Engineer: The site centres on a strand asparagine, with heavy-chain loops gathered around it and a helix nearby. The target is a DUF1659 domain-containing protein from Lacticaseibacillus: MSRNITSQTIVYTLTDPENEAFKQVRRMNNVDPDAKDEELLAIGQAFAKLYPNAALTSTVLQQQAAIVA

The starting binder is an antibody Fv: VH: QVQLVQSGAEVKKPGASVKVSCRASGYTFTKSYISWVRQAPGQGLEWMGWIDPVDGSADYSQKLQGRVTMTTDTSTNTVYMELRTLQSDDTAVYYCARGSPGSGVIGITGGMDVWGQGTTVTVSS VL: DVVMTQSPLSLPVTLGQPASISCRSSQSFDELLAKLALNWFQQGPGQSPRRLIYKASNRASGVPDRFSGSGSGTDFTLKISRVEAEDVGVYYCMQASPVSYTFGGGTKVEIK

Folding the sequences together gives this model.
Amino acid sequence: MSRNITSQTIVYTLTDPENEAFKQVRRMNNVDPDAKDEELLAIGQAFAKLYPNAALTSTVLQQQAAIVA
Amino acid sequence: QVQLVQSGAEVKKPGASVKVSCRASGYTFTKSYISWVRQAPGQGLEWMGWIDPVDGSADYSQKLQGRVTMTTDTSTNTVYMELRTLQSDDTAVYYCARGSPGSGVIGITGGMDVWGQGTTVTVSS
Amino acid sequence: DVVMTQSPLSLPVTLGQPASISCRSSQSFDELLAKLALNWFQQGPGQSPRRLIYKASNRASGVPDRFSGSGSGTDFTLKISRVEAEDVGVYYCMQASPVSYTFGGGTKVEIK
């Protein structure tokens, strides 16, 4: 029996510690199954730098997999 | 064979809209983003935006925000790019291109590995 | 916004000689993202662009080994070790971000 990853989606959450109303959630589909955690975090940090004062506060990798006998 | 085939050339007047199609074949349509890039005569490449066929979400270049809309039709594996309120400086060849997840950690960071043949749009009075 | 600056804008070369094209980003990403996000394209006369290099130094499928990419941070280089007649055209660097692509202005390679 094995699990075959059939899709991956990453969800980044950005917040601003000086502005509690600011929240950006960015969902990106088709994440490479071989992506390394450090690569995924680097992309999230680059995304945060597009907004003044934003911080990357959550990074969630969602996986779908088939269970195969 | 992975292929992107675009609709034919268009001639438009200022103020009109144009809608260019890009039909994908040879791969699973929902596994790659599609970008649009244009090239004015004698000029360089200008990225216009991309669309994710999974959910239809899109990002557009800041320059074109408000004038461009990208949509998909998963029943025909086709992406559409519509540019509204055309001006003479919108005269260009318009390309669609596939973003490959294998070339980057997320497909949009992996660039554009397969390009369509281009669609010439001429805006003249 | 990121600006990608290529040099030279025009590069006349003799067949069989090396060529070098540089590309500089106005914005410094961390070293890992800069490497992941840097691409090179070639556009022959009257043709669609084709990808040469991805992730700064990886050759795309079917690209001859005379093409090589290098660099990090803000400074990147495409080299052609021995220019052939089929290499004429315009070369573009492109840097990806999570929300946009930015092309350089292009470098026209021609045989003198």

Analyst: That asparagine is N29. Binder residues carry H: or L:, numbered sequentially along each chain, and target residues have no prefix. Every structure and outcome here is computed, and none is confirmed by experiment. Each variant is compared with the parent sequence, the best design so far.

Engineer: In CDR-H3, H:V105 makes a backbone hydrogen bond with D32 and contacts E39, L40 and I43. L:L32 lies against E38 and E39, and L:P98 against A46 and F47. Is predicted binding worse or better with V to R at position H:105, L to S at L:32 and P to D at L:98?

Analyst: Much worse, most likely, and no reliable pose emerges. Charges may suit these largely nonpolar contacts poorly, but no single swap can be blamed.

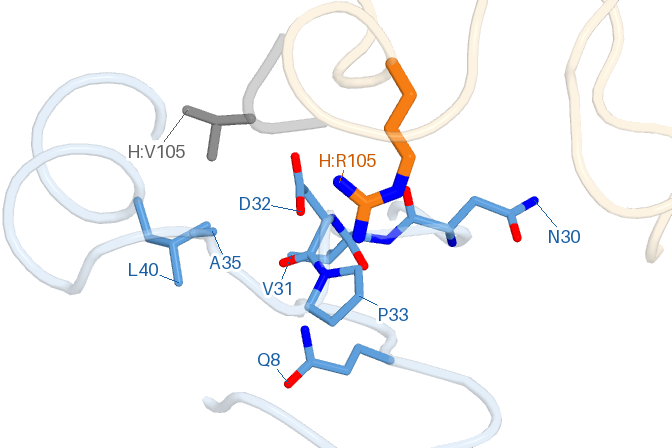
V to R at H:105, laid onto the parent's pose near D32 and L40, with the old side chain gray, the new one orange and target residues blue. In every panel, a dashed line is a polar contact in that particular model; the description keeps to bonds found in a majority of the models.

Engineer: H:Y33 hydrogen-bonds to the N29 backbone, while H:S32 grazes N30 and H:D55 grazes N29. Do S to E at position H:32, Y to F at H:33 and D to G at H:55 sacrifice binding strength?

Analyst: Yes, predicted strength falls. H:E32 bonds to N30, but H:F33 lacks the bonding hydroxyl, H:G55 loses contact, and H:D52 releases N29. The thinner polar network probably explains it.

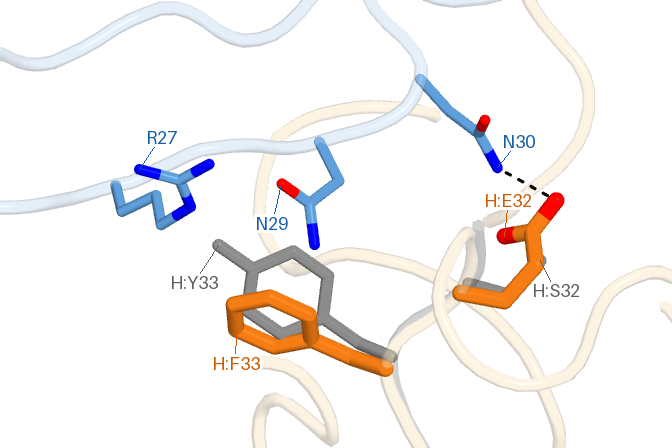
Y to F at H:33 and S to E at H:32 near R27, N29 and N30, with the parent laid onto the new pose.

Engineer: H:I106 rests on M28 and I43. So if I introduce I to P at position H:106, does binding go down?

Analyst: No, it is predicted to hold steady. Proline only brushes N29, and H:V105 leaves D32, E39 and L40. However, H:V105 picks up M28 and H:I108 reaches I43, which may compensate.

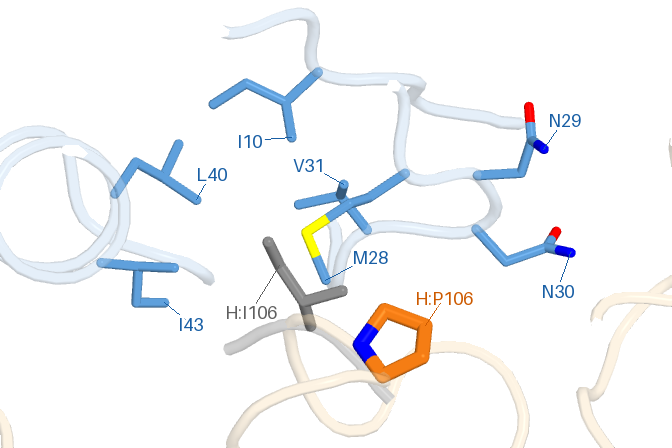
I to P at H:106, among M28, N29 and I43.

Engineer: Back to H:D55, at the edge of N29. What consequence does D to Y at position H:55 have?

Analyst: Modelled binding becomes weaker. The ring settles against N29, so the contacts don't explain the loss.

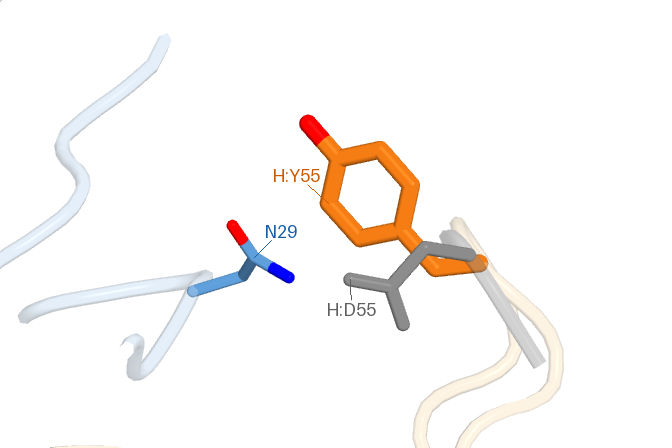
D to Y at H:55, beside N29.

Engineer: H:T109 just reaches I43. Does T to N at position H:109 do anything to binding at all?

Analyst: Not really, it is predicted to be neutral. H:N109 hydrogen-bonds to D32 and H:D55 to N29, while H:V105 gives up D32, E39 and L40. That looks like an even trade.

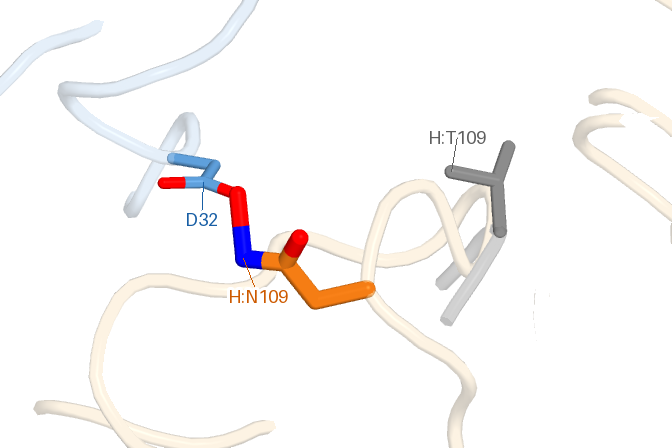
T to N at H:109 near D32, with the parent laid onto the new pose.

Engineer: In CDR-H2, H:V54 leans on N29 next to H:D55, and H:D59 forms a salt bridge with R26. Is binding worse or better with V to W at position H:54, D to A at H:55 and D to A at H:59?

Analyst: Far worse, by prediction. Tryptophan still covers N29 and H:A55 skims it, but the salt bridge disappears, as do the bonds from H:D52 to N29 and H:K31 to the T6 backbone. Those polar losses plausibly add up.

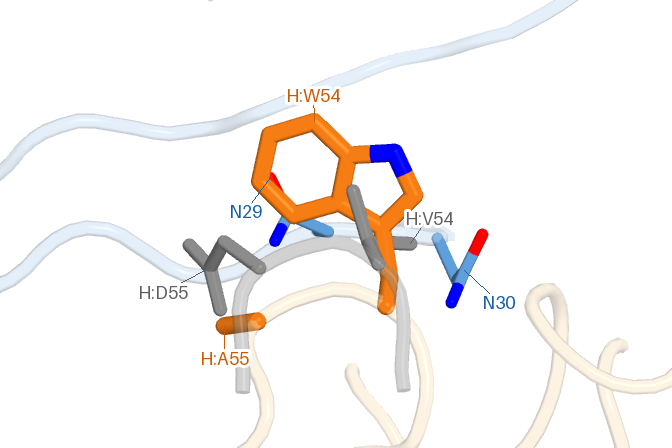
V to W at H:54 and D to A at H:55, near N29 and N30.

Engineer: H:T30 has a backbone hydrogen bond to N30, H:D52 bonds to N29, and L:L36 meets E39. Do T to K at position H:30, D to N at H:52 and L to F at L:36 sacrifice strength?

Analyst: Yes, a great deal of predicted strength goes. The model cannot place this variant with confidence, so the cause stays open.

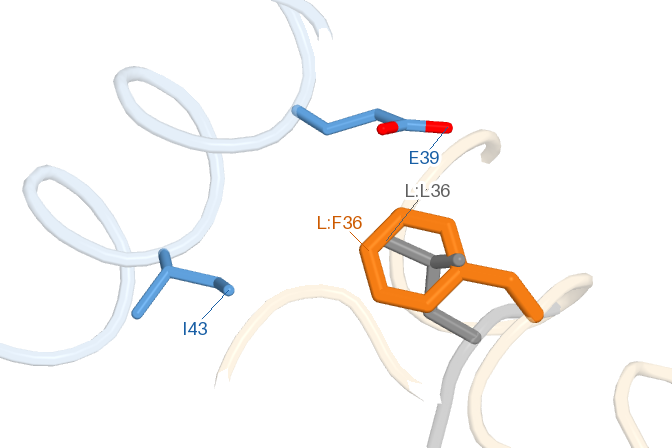
L to F at L:36, with E39 and I43.

Engineer: H:I106, L:L36 and L:P98 all touch the helix, at I43, E39 and A46 respectively. If I introduce I to M at position H:106, L to K at L:36 and P to K at L:98, does binding go down?

Analyst: Yes, it is expected to drop sharply, with no dependable pose. Lysine near the nonpolar A46 and F47 is one suspect, though untested alone.

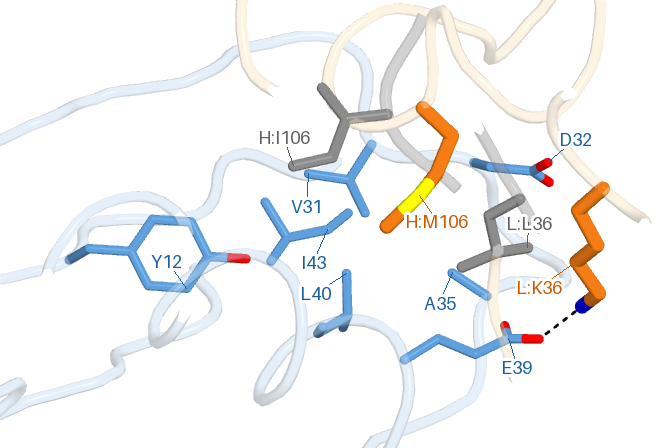
I to M at H:106 and L to K at L:36, near E39, L40 and I43.

Engineer: What consequence does I to V at position H:106 have, given the isoleucine's contacts with M28 and I43?

Analyst: Essentially none; computed binding is about the same. The shorter valine only grazes M28. Together with proline, it suggests that this parent tolerates smaller nonpolar residues here.

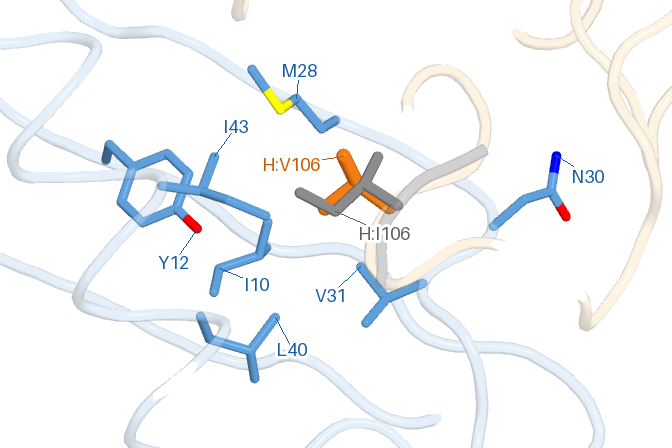
I to V at H:106, among Y12, M28 and I43.

Engineer: H:K31 bonds to the T6 backbone, H:V54 sits on N29, and L:D30 brushes A42. Do K to L at position H:31, V to A at H:54 and D to Y at L:30 do anything to binding?

Analyst: Yes, they weaken it in the model. L:Y30 spreads over A42, Q45 and K49, but leucine cannot keep the T6 bond, alanine hardly reaches N29, and H:T30 loses N30. The heavy-chain losses may outweigh the added packing.

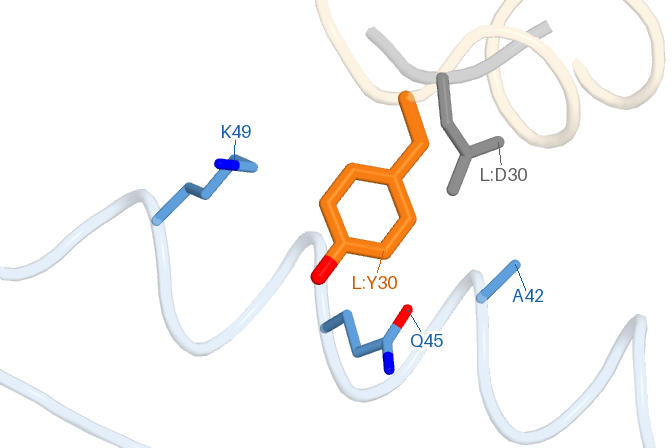
D to Y at L:30, with A42, Q45 and K49.

Engineer: H:S32 skims N30, H:D59 pairs with R26, and L:V99 contacts F47 and L50. Is binding worse or better with S to Y at position H:32, D to G at H:59 and V to A at L:99?

Analyst: Worse, the prediction says. Tyrosine still only skims N30, glycine removes the salt bridge, and alanine retains just a trace of L50. Either loss could contribute.

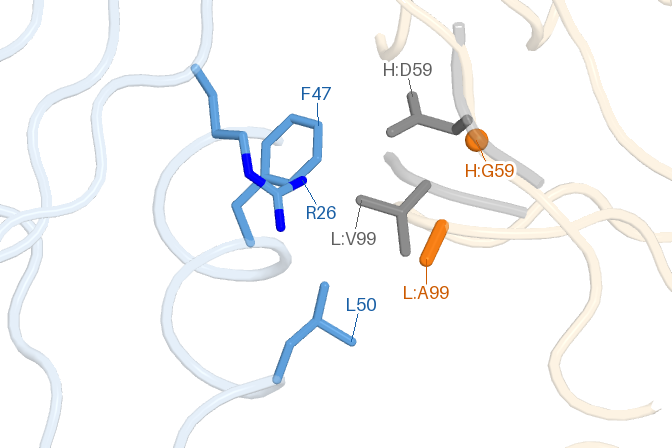
V to A at L:99 and D to G at H:59, with R26, F47 and L50.

Engineer: H:I108 lightly touches R26 and M28. Does I to R at position H:108 sacrifice binding strength?

Analyst: No, predicted strength improves, and this becomes the parent sequence. Arginine lies along M28, despite the like charge of R26 nearby. H:P101 gains N30 and D32, and H:G107 forms a backbone hydrogen bond with N29, though L:P98 loses F47. A better-seated CDR-H3 seems to outweigh any repulsion.

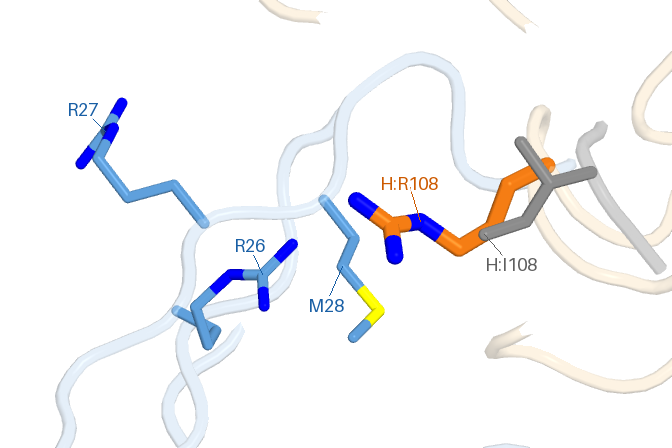
I to R at H:108, with R26, R27 and M28.

Engineer: In this parent, H:V54 contacts N29, H:G104 grazes I43, and L:L33 rests on A46. If I introduce V to S at position H:54, G to Y at H:104 and L to R at L:33, does binding go down?

Analyst: Yes, the predicted drop is large. Serine bonds to N29, tyrosine finds no stable partner, and arginine contacts A46 and the like-charged K49. H:Y33 bonds to N29 and L:P98 regains F47, but the new H:P101 and H:G107 contacts vanish. A disturbed CDR-H3 or charge repulsion could be responsible.

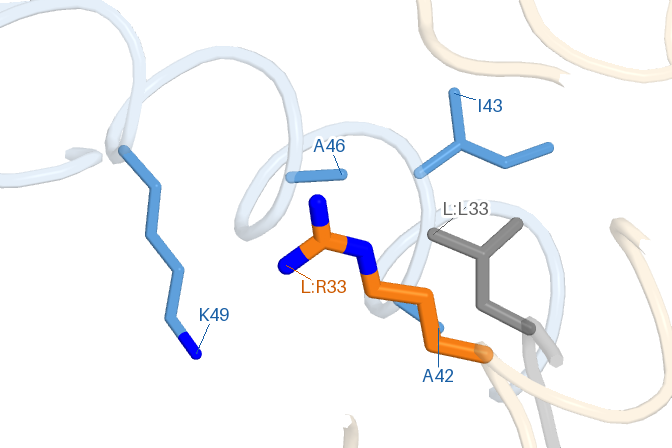
L to R at L:33, with A42, I43, A46 and K49.

Engineer: L:L33 touches A46, L:L36 touches E39, and L:P98 now sits on I43 and A46. What follows from L to T at position L:33, L to F at L:36 and P to L at L:98?

Analyst: Modelled binding becomes much weaker. L:F36 reaches I43 and L:L98 contacts M28, I43 and F47, but L:T33 scarcely meets the helix. H:P101 loses N30 and D32, and H:I106 loses V31, so the added bulk may displace CDR-H3.

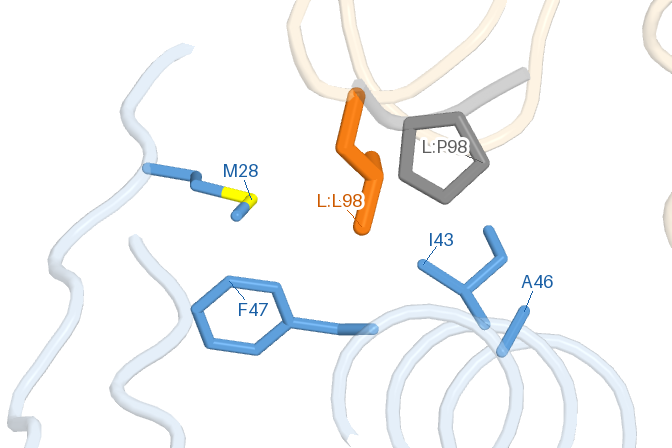
P to L at L:98, with M28, I43, A46 and F47.

Engineer: H:K31 holds the T6 backbone, H:D55 borders N29, and L:P98 lies on I43 and A46. Do K to H at position H:31, D to N at H:55 and P to F at L:98 do anything to binding?

Analyst: Yes, they are predicted to weaken it greatly, leaving no trustworthy pose. Every variant replacing L:P98 fares badly, perhaps because proline shapes CDR-L3, but each also carries other swaps.

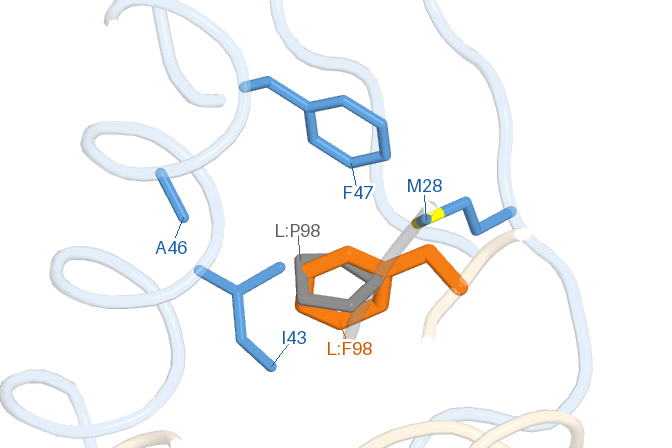
P to F at L:98, with M28, I43, A46 and F47.

Engineer: L:L36 lies against E39. Is binding worse or better with L to P at position L:36 alone?

Analyst: Worse, most likely. Proline makes no lasting contact. L:L33 gains Q45 and K49, and L:A34 gains I43, while the H:K31 and H:P101 contacts go. Proline may reshape CDR-L1 and shift the whole fit.

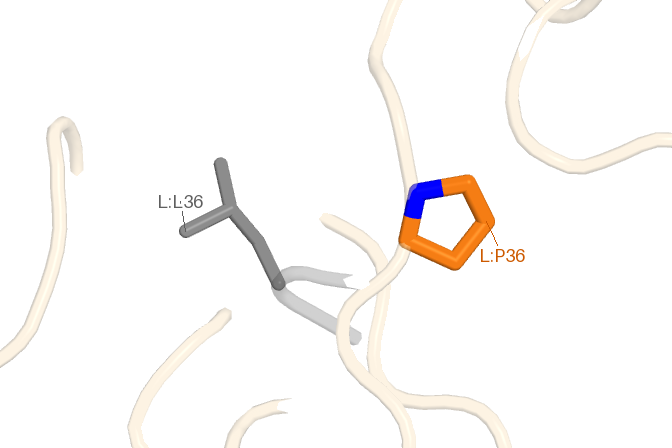
L to P at L:36, with the parent laid onto the new pose and no target residue close enough to draw.

Engineer: H:T30 bonds to N30 through its backbone, H:G102 brushes D32, and L:L33 contacts A46. Do T to R at position H:30, G to S at H:102 and L to F at L:33 sacrifice strength?

Analyst: No, predicted strength improves greatly, and all three carry forward. H:R30 keeps the backbone bond, and H:S102 still just brushes D32. L:F33 covers A42, I43 and A46, while H:I106 trades V31 for I10, Y12 and L40. Fuller nonpolar packing is a plausible reason, though no swap is isolated.

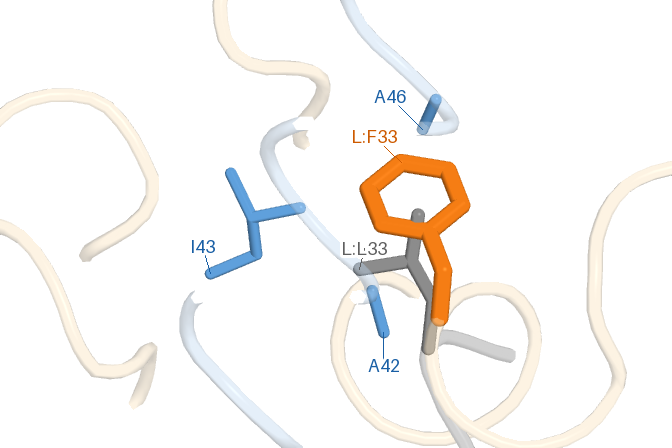
L to F at L:33, with A42, I43 and A46.

Engineer: Which design is best overall?

Analyst: That last variant, which also keeps I to R at position H:108. Its interface is confidently modelled, and its predicted binding is far better than the start's: VH: QVQLVQSGAEVKKPGASVKVSCRASGYTFRKSYISWVRQAPGQGLEWMGWIDPVDGSADYSQKLQGRVTMTTDTSTNTVYMELRTLQSDDTAVYYCARGSPSSGVIGRTGGMDVWGQGTTVTVSS VL: DVVMTQSPLSLPVTLGQPASISCRSSQSFDELFAKLALNWFQQGPGQSPRRLIYKASNRASGVPDRFSGSGSGTDFTLKISRVEAEDVGVYYCMQASPVSYTFGGGTKVEIK

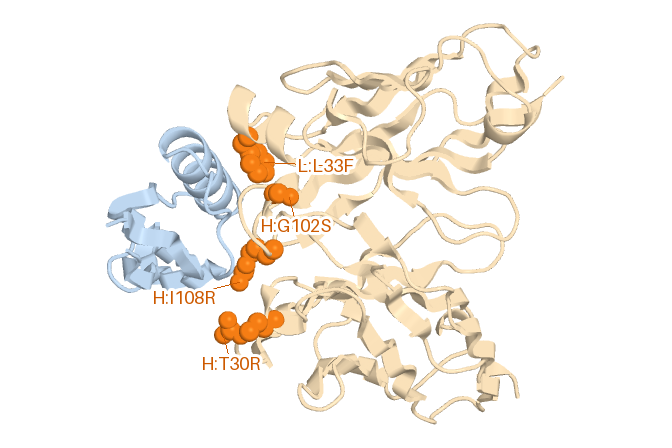
The final complex, with the target pale blue, the binder pale orange and side chains that differ from the start as orange spheres.

Engineer: What does this target want from a binder?

Analyst: The predictions favor polar partners along the strand and nonpolar cover over the helix. Around the strand, that means aspartate at H:52 for N29 and at H:59 for R26, valine at H:54, and backbone bonds from H:R30 and H:G107. Arginine at H:108, lying on M28, is the only swap that helps when tried alone.

On the nonpolar side, they favor H:V105 and H:I106 around L40 and I43, an aromatic ring at L:33 over A42, I43 and A46, leucines at L:32 and L:36 beside E39, and L:P98 and L:V99 on F47. L:F29 adds cover near L50.

They argue against tyrosine at H:55 and proline at L:36. Less certainly, since the swaps come in groups, they discourage removing the R26 salt bridge, replacing L:P98 or putting charges on the helix's nonpolar face. New contacts tend not to pay when established ones are lost elsewhere.